Designing a minibinder against a DUF3127 domain-containing protein

The target is a DUF3127 domain-containing protein from Caudoviricetes.

Target sequence: MELNVKIHSIGQTQNVSDKFSKREFVVETQEEYKQYLLLQVTKDKCGLLDSYKVGQEVKVSLNLRGRLWTNPEGVEKCFNTLECWKISNDSETSNLSSEPTSTQQATAPSGDDSGLPF

Starting binder: SNENIMLNFFASMEVMDEYADKRGIRGARRRRFRRRFERRLLALEAPYVPLGIVRRLLREAEQ

A model of the two together, with the target as the first chain:
């Protein structure tokens, strides 16, 4: 699952154990009613965030993970995690289609904007 | 120390797997250990649990 987001905050890498590290970061969605999402990278992916800054618009690739369980009282609970495995530059114009398709209607194109603040 | 690091369920399971590997917990004994650990962890009904608590639950599950 891919989302175009703006980086809101970047946490420090936490070395949980000898073989497991994690790093959390918060992004905001590009929707009318923006949402804040807590994302996590783990293990060797913790370094992905080293190339990005707060306020930068990026594309994130997510694995949505979840687990159900039923407590002894019969109440079902659900735990979700948004795991990020790839971050790339937000390049809305880089996906140019060269294949002509006859359609009756086209939406207004977005302008070319890299979104990188470097 | 790192005992205040907050772990979700999946991170806690990574820690459990590493613990079991280091202690040679395998086979049927590992399935029982994992089930006991998971039950204790999920009973907290918390999306995040401190690493120090996770480590205590691992010791309790191994008993």
């Amino acid at each position: 699952m891919e989302l175009n987001v703006k980086i809101h905050s970047i946490g420090q890498t936490q070395n949980v154990s000898d073989k497991f590290s994690k790093r959390e970061f918060v992004v905001e969605t590009q929707e009318e009613y923006k949402q804040y999402l807590l994302l996590q990278v783990t293990k060797d992916k913790c370094g992905l965030l080293d190339s990005y800054k707060v306020g930068q618009e990026v594309k994130v690739s997510l694995n949505l993970r979840g687990r159900l369980w039923t407590n002894p009282e019969g109440v079902e609970k659900c735990f979700n995690t948004l795991e990020c495995w790839k971050i790339s530059n937000d390049s809305e114009t880089s996906n140019l289609s060269s294949e002509p398709t006859s359609t009756q209607q086209a939406t207004a194109p977005s302008g070319d904007d890299s979104g990188l603040p470097f | 120390s790192n005992e205040n690091i907050m772990l979700n369920f999946f991170a806690s399971m990574e820690v459990m797997d590493e613990y079991a590997d280091k202690r040679g917990i395998r086979g049927a004994r590992r399935r029982r250990f994992r089930r006991r650990f998971e039950r204790r962890l999920l009973a907290l009904e918390a999306p995040y649990v401190p690493l120090g608590i996770v480590r205590r639950l691992l010791r309790e599950a191994e008993q």

Every structure and binding effect described here is a computational prediction, not a measurement.

1. Hypothetically, would Asn2Ile, Ile5Leu and Phe10Glu make the starting binder worse or better at binding? Its Asn2 grazes target Asn15, Ile5 rests on target Gln14 and Val16, and Phe10 lies against target Arg65, Gly66 and Thr81. Worse, by prediction, so the starting design remains the template, the best so far and the base for further swaps. The variant finds no reliable placement, leaving no contacts to interpret. Trading an aromatic ring for a charge may be costly, but the swaps cannot be judged separately.

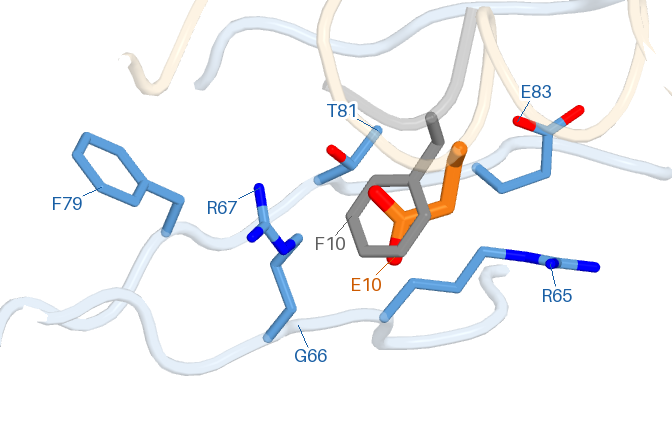
Phe10Glu near target Arg65, Gly66 and Thr81, with the old side chain gray, the new one orange and target residues blue. Each close-up shows one of several predicted models, with close polar atoms joined by dashes; the description keeps to bonds found in a majority of the models.

2. Would you expect Pro47Gln and Arg55Lys to help the binder engage? Pro47, in a loop, only brushes target Phe79, as Arg55 in the third helix does target Val16. Yes, they are predicted to help, and both enter the template. The binder shifts position, and Gln47 hydrogen-bonds to the backbone of target Asn80, while Lys55 makes no lasting contact. Glutamine's amide offers a bond that proline cannot, a plausible source of the gain.

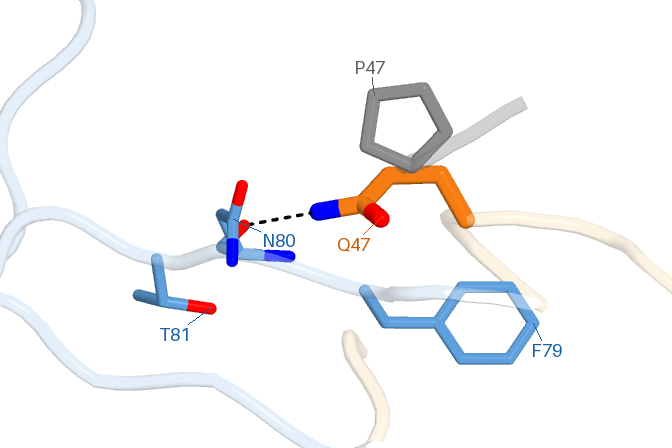
Pro47Gln beside target Phe79, Asn80 and Thr81.

3. Can you tell whether Ile5Asn compromises binding, given that this loop isoleucine rests on target Gln14 and Val16? Yes, predicted binding is compromised, and the swap is dropped. Asn5 keeps the Gln14 contact but loses Val16, probably because a polar amide is a poor partner for valine's hydrocarbon side chain.

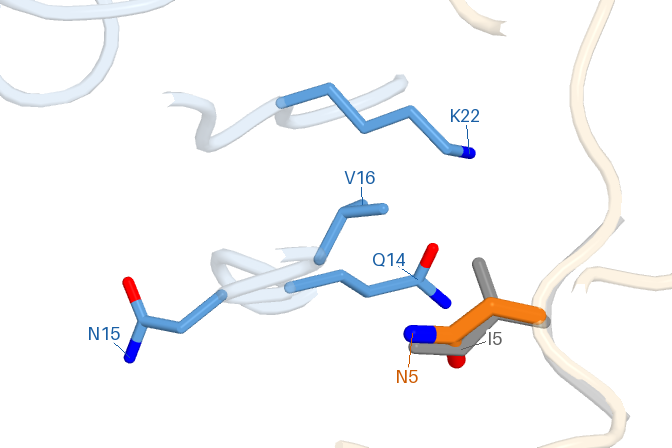
Ile5Asn with target Gln14, Asn15 and Val16.

4. How does a variant with Ala11Asp, Ser12Ala and Arg26Ser stack up against the template? Ala11, in the first helix, touches target Phe20, while neighboring Ser12 and loop residue Arg26 have no stable target partners. Far ahead in predicted binding, so all three swaps are carried forward. Asp11 still touches Phe20 and adds packing and a salt bridge with target Lys22, plus a hydrogen bond to target Gln40. Binder Asn8 also bonds to Gln40, though binder Leu7 leaves target Lys22. Ala12 and Ser26 remain without partners, so aspartate is the likely contributor, its new bonds apparently outweighing the like charge of nearby target Glu83.

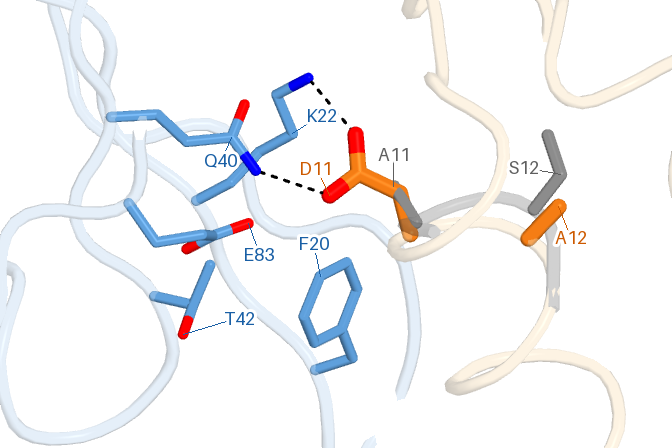
Ala11Asp and Ser12Ala with target Phe20, Lys22, Gln40 and Glu83.

5. Were the binder to carry Asn8Asp, Leu42Tyr and Leu51Phe, how would it fare? Its Asn8 hydrogen-bonds to target Gln40 and Thr81, Leu42 in the second helix nestles against target Arg67, Trp69 and Phe79, and Leu51 in the third meets target Val16. It is predicted to fare worse, and the template stays. Asp8 loses the Gln40 bond, Tyr42 retains only Trp69, and Phe51 still meets Val16. Aspartate lacks asparagine's hydrogen-bond donor, and tyrosine may fit poorly where leucine sat; either could matter.

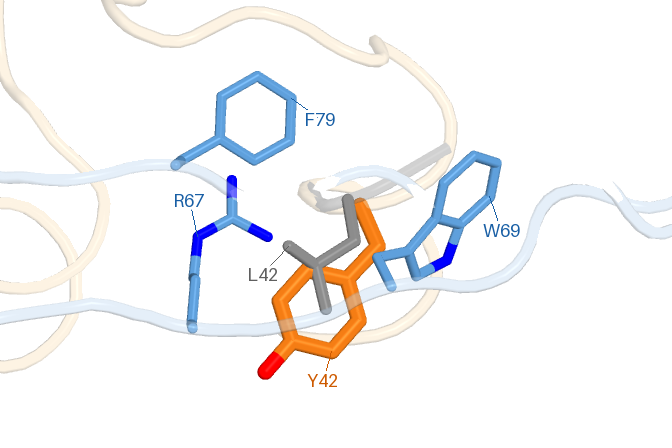
Leu42Tyr with target Arg67, Trp69 and Phe79.

6. Would Asp11Glu make binding worse or better? The binder's aspartate touches target Phe20, pairs with target Lys22 and hydrogen-bonds to target Gln40. Far worse, the prediction says, so aspartate stays. Glu11 keeps the packing and salt bridge and avoids target Glu83, but loses the Gln40 bond; binder Glu45 also loses its packing against target Asn71. One extra methylene seems to misplace the carboxylate, suggesting that charge alone is insufficient here.

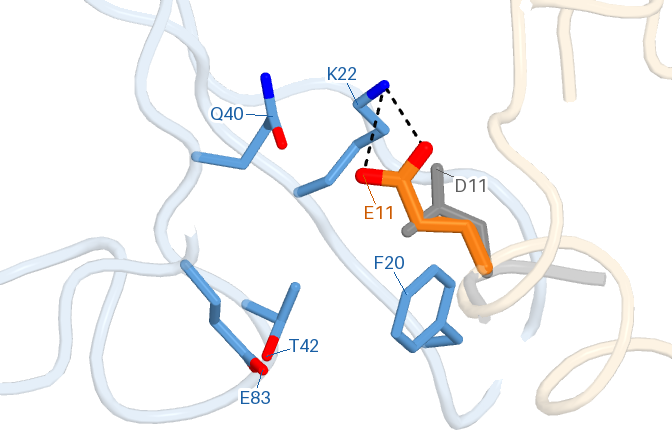
Asp11Glu among target Phe20, Lys22, Gln40 and Glu83.

7. Should Phe33Leu, Glu45Gly and Gln47Glu help engagement? Binder Phe33 has no regular target contact. In the loop, Glu45 lies on target Trp69, hydrogen-bonds to target Asn71 and pairs with target Lys77, while Gln47 bonds to target Asn80. No, they are expected to hinder it, and none is kept. Leu33 stays out of contact, Gly45 manages only a backbone hydrogen bond to Lys77, and Glu47 exchanges the Asn80 bond for contact with target Phe79. The two loop swaps are the likelier causes.

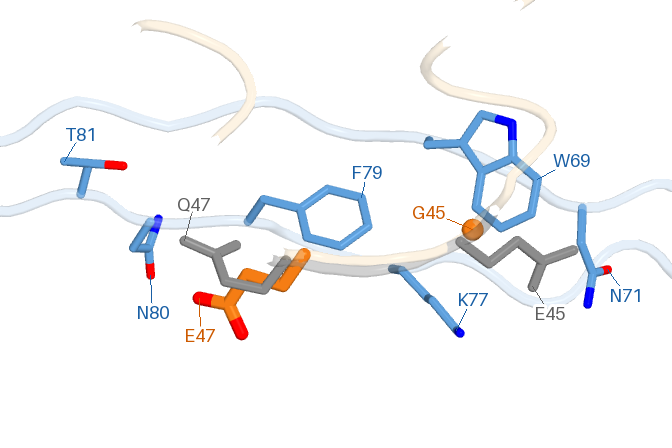
Glu45Gly and Gln47Glu near target Trp69, Asn71, Lys77 and Asn80.

8. Does Phe10Ile compromise binding? This ring on the binder's first helix covers target Arg65, Gly66 and Thr81. Yes, modelled binding weakens, and the template keeps phenylalanine. Ile10 reaches only Arg65. Glycine leaves the target's backbone accessible, and a broad, flat ring probably covers that surface better than a shorter, branched chain.

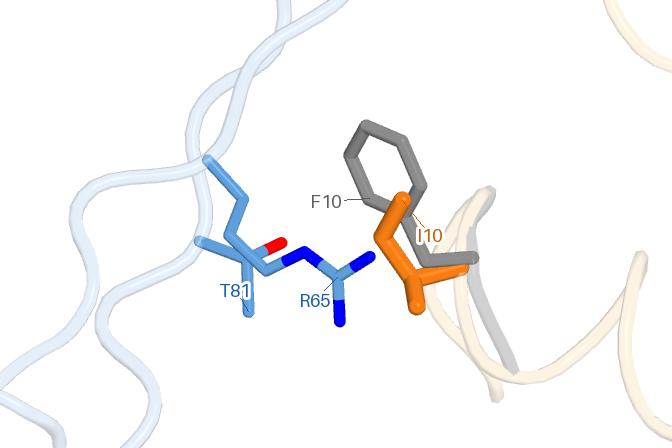
Phe10Ile by target Arg65 and Thr81, with the old binder overlaid on the new pose.

9. Where does a variant with Asn8Phe, Asp11Gly and Glu45Thr stand against the template? Binder Asn8 and Asp11 share target Gln40, Asp11 also pairs with target Lys22, and Glu45 holds target Trp69, Asn71 and Lys77. Far behind in computed binding, and it is discarded. No dependable bound arrangement emerges. Removing three well-connected polar side chains at once presumably leaves too little to position the binder.

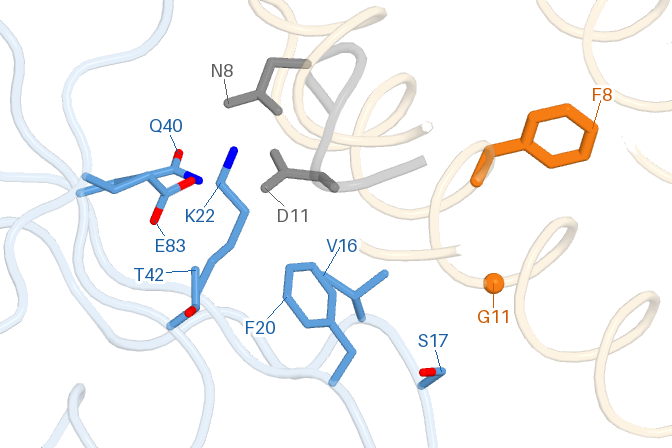
Asp11Gly and Asn8Phe near target Phe20, Lys22 and Gln40, with the variant overlaid on the earlier pose.

10. If the binder carried Phe9Tyr and Glu14Asp, how would it fare? In its first helix, Phe9 leans on target Arg67, and Glu14 touches target Phe20 and forms a salt bridge with target Lys43. About on par, by prediction, so the template is unchanged. Tyr9 adds a hydrogen bond to Arg67, while Asp14 keeps Phe20 and the salt bridge but loses packing against Lys43. Both swaps may be tolerated, or their effects may cancel.

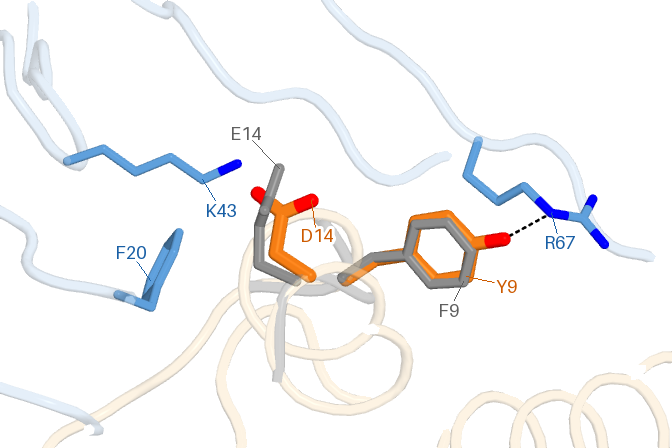
Glu14Asp and Phe9Tyr with target Phe20, Lys43 and Arg67.

11. Hypothetically, would Ile5Lys, Phe10Gly and Asp11Asn leave binding better or worse? Ile5 contacts target Gln14 and Val16, Phe10 the patch around target Gly66, and Asp11 target Phe20, Lys22 and Gln40. Much worse in the prediction, and all are dropped. Lys5 gives up Val16 and bonds to the backbone of target Asn15, Gly10 loses the ring's contacts, and Asn11 hydrogen-bonds to Lys22 and Gln40 but has no charge for a salt bridge. Binder Asn8 also loses its bond to target Thr81. Several losses probably add up.

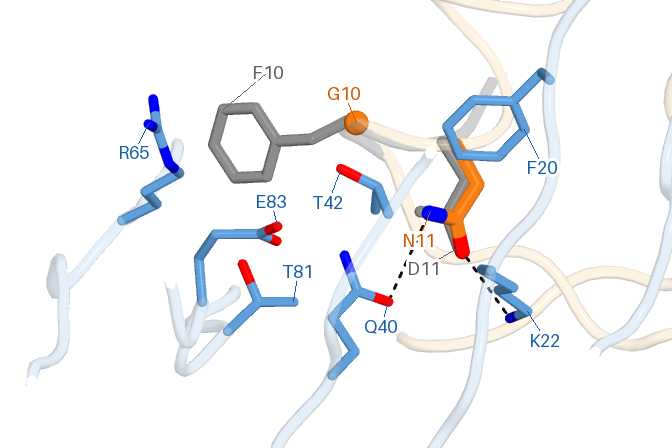
Asp11Asn and Phe10Gly with target Lys22, Gln40, Arg65 and Thr81.

12. Would you expect Asp11Ala to help? The binder's aspartate bonds to target Lys22 and Gln40 but sits near the negative charge of target Glu83. No, it is predicted to hinder engagement severely, and aspartate is retained. Ala11 touches only target Phe20, although binder Leu7 regains target Lys22. Because the binder still has Ala12 and Ser26, this reversal isolates position 11 and supports aspartate as the main source of the gain in step 4.

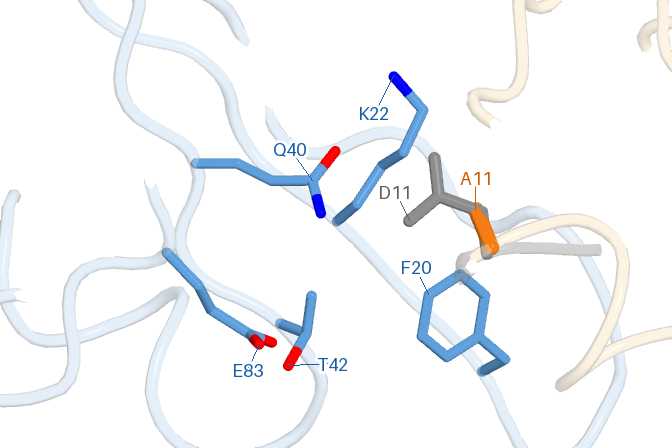
Asp11Ala beside target Phe20, Lys22, Gln40 and Glu83.

13. Can you tell whether Lys22Asp compromises binding? The binder's own Lys22, in its first helix, forms a salt bridge with target Asp18. No, predicted binding is essentially intact, though the swap is not adopted. Asp22 loses the bridge and merely skims target Lys19. Binder Glu18 meanwhile loses both a hydrogen bond to the backbone of target Asp18 and an unfavorable closeness to its charge. These changes may offset each other, or the bridge may contribute little.

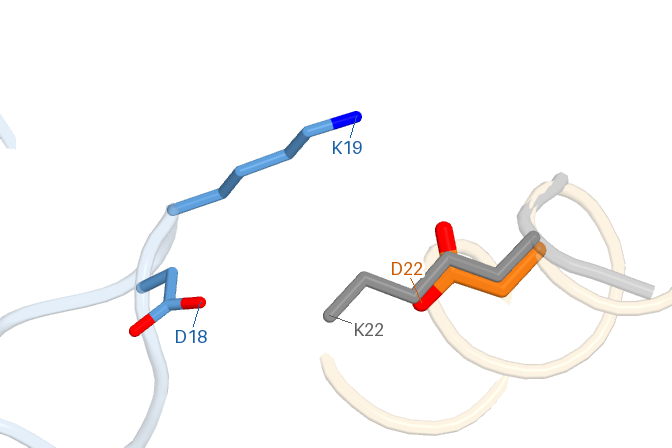
Binder Lys22Asp near target Asp18 and Lys19.

14. How does the pair Ile5Leu and Leu42Ile stack up against the template? Ile5 sits on target Gln14 and Val16, and Leu42 on target Arg67, Trp69 and Phe79. Far behind, as modelled, and neither is kept. Leu5 preserves both partners, and binder Asn2 gains a bond to the backbone of target Asn15, but Ile42 holds only Trp69. Branching closer to the backbone may spoil the fit at position 42, although a cost from Leu5 cannot be excluded.

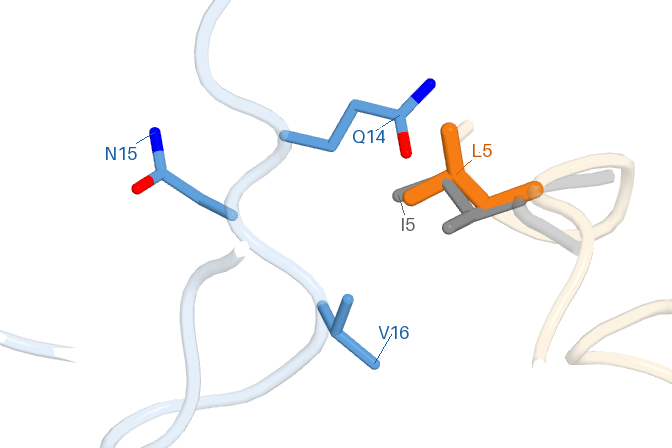
Ile5Leu with target Gln14, Asn15 and Val16.

15. Were the binder to carry Asp11Trp and Glu14Ala, how would it do? Both acids touch target Phe20, and they pair with target Lys22 and Lys43, respectively. It is expected to do far worse, so the template stands. The variant cannot be placed on the target with confidence. Neither replacement can form a salt bridge, and tryptophan may also crowd a site that suits a small acid.

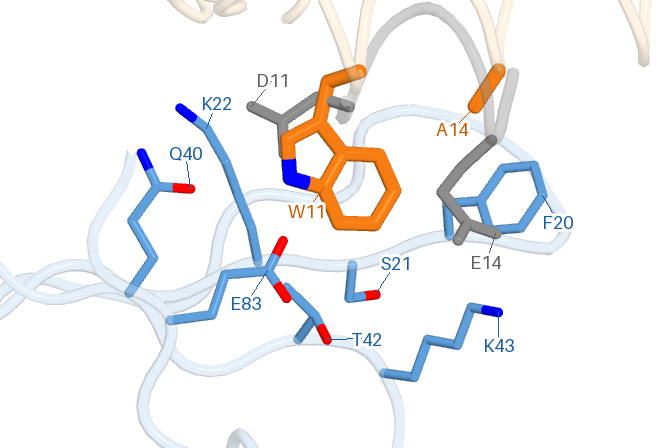
Asp11Trp and Glu14Ala with target Phe20, Lys22 and Lys43.

16. Would Phe9Asp, Glu38Gln and Gln47Trp make for better or worse binding? Binder Phe9 leans on target Arg67, Glu38 in the second helix pairs with that arginine, and Gln47 bonds to target Asn80. Far worse, by computation, and the swaps are set aside. Asp9 gains a salt bridge to Arg67, but neutral Gln38 hardly reaches it. Trp47 lies against target Cys78 and Phe79 without the Asn80 bond. Binder Asn8, Leu42 and Glu45 each lose a contact too, suggesting a wider disturbance that the new bridge cannot repay.

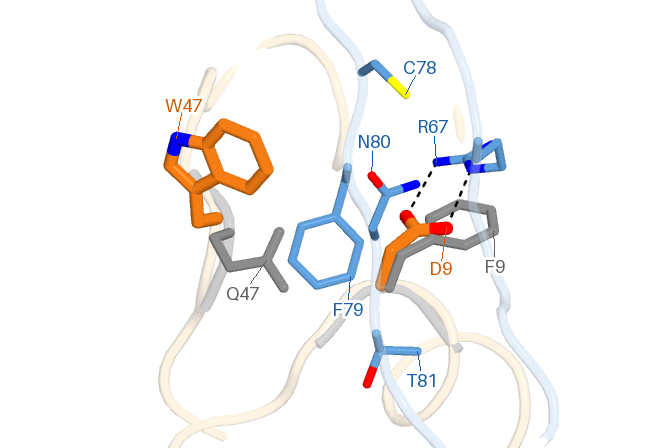
Gln47Trp and Phe9Asp with target Arg67, Cys78, Phe79 and Asn80.

17. Would you expect Leu41Val to help the binder engage? Leu41 sits in the second helix and has no consistent target contact. Yes, it is predicted to help, and it joins the template. Val41 has no consistent contact either, so the contacts do not explain the gain. An indirect effect on how the helix sits is possible.

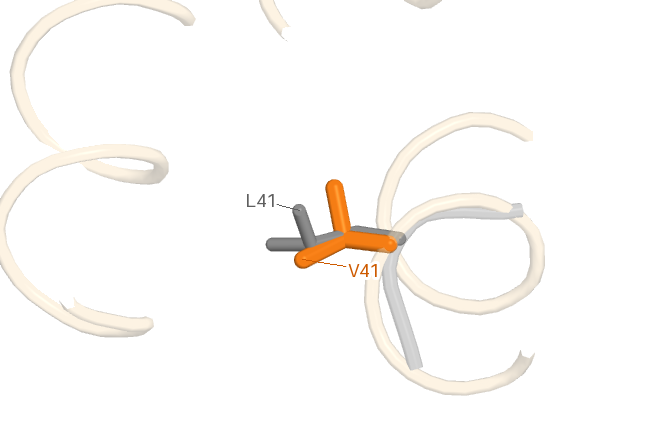
Leu41Val, with the old binder overlaid on the new pose and no target residue near enough to draw.

18. Does Gln47Val compromise binding, given the glutamine's hydrogen bond to the backbone of target Asn80? Yes, computed binding suffers, and glutamine stays. Valine's short, nonpolar side chain cannot make that bond and finds no lasting contact instead. This single swap supports the idea that Gln47 contributed in step 2.

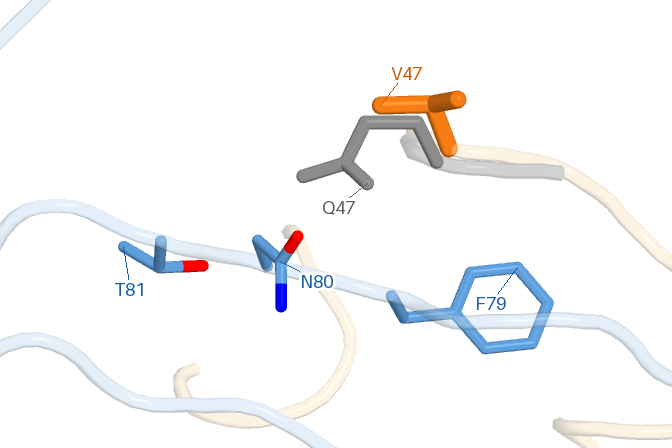
Gln47Val beside target Phe79, Asn80 and Thr81.

19. How does a variant with Tyr19Val, Glu45Asp and Leu51Val compare with the template? Tyr19 in the first helix rests on target Phe118, Glu45 engages target Trp69, Asn71 and Lys77, and Leu51 meets target Val16. Far behind in predicted binding, so none is adopted. Val19 loses Phe118, Asp45 keeps its salt bridge to Lys77 but loses Trp69 and Asn71, and Val51 scarcely reaches Val16. Each replacement is shorter, making lost reach a likely shared cause.

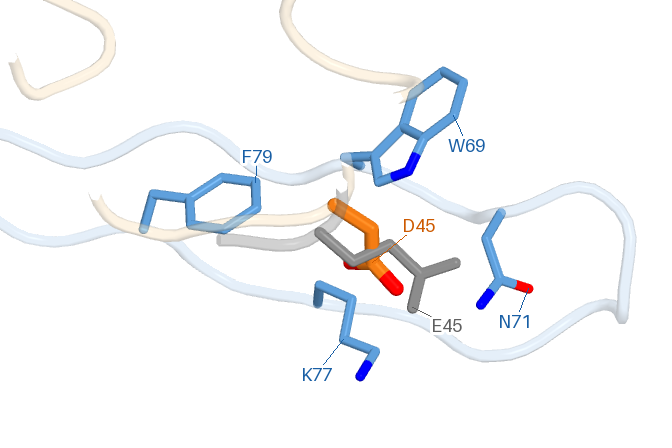
Glu45Asp with target Trp69, Asn71, Lys77 and Phe79.

The best design is the template from step 17, which carries Ala11Asp, Ser12Ala, Arg26Ser, Leu41Val, Pro47Gln and Arg55Lys. It is predicted to bind far better than the start, with a confidently modelled interface.

Final binder: SNENIMLNFFDAMEVMDEYADKRGISGARRRRFRRRFERRVLALEAQYVPLGIVKRLLREAEQ

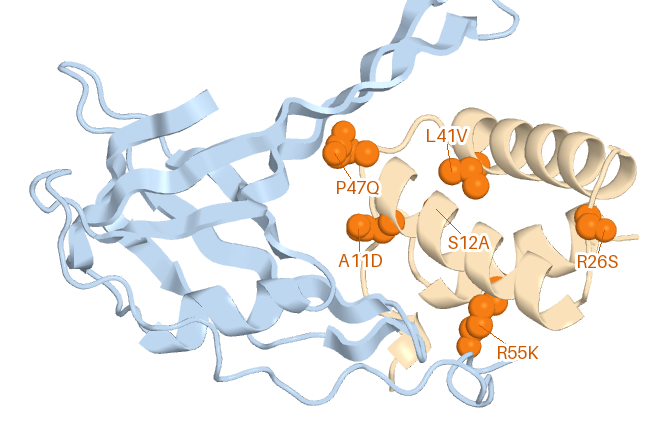
The whole final complex, with the target pale blue, the binder pale orange and side chains that differ from the start shown as orange spheres.

The predictions most clearly favor aspartate at binder position 11, where a short acid reaches both target Lys22 and Gln40. Single swaps also favor hydrophobic Ile5 against target Val16, the flat ring of Phe10 over target Arg65, Gly66 and Thr81, and the amide of Gln47 at the backbone of target Asn80. Valine is preferred to leucine at binder position 41, for reasons the contacts leave open.

Less certainly, since they come from combined swaps, the predictions favor Asn8 between target Gln40 and Thr81, Leu42 against target Arg67, Trp69 and Phe79, and the long acid Glu45 spanning target Trp69, Asn71 and Lys77. Binder position 22 appears more forgiving, as does Tyr9 paired with Asp14. The changes to avoid are those that shorten well-placed side chains, make hydrophobic contacts polar or remove the hydrogen bonds at positions 11 and 47. Even where charge or size is preserved, the predictions favor side chains with the length and shape to reach several target partners at once.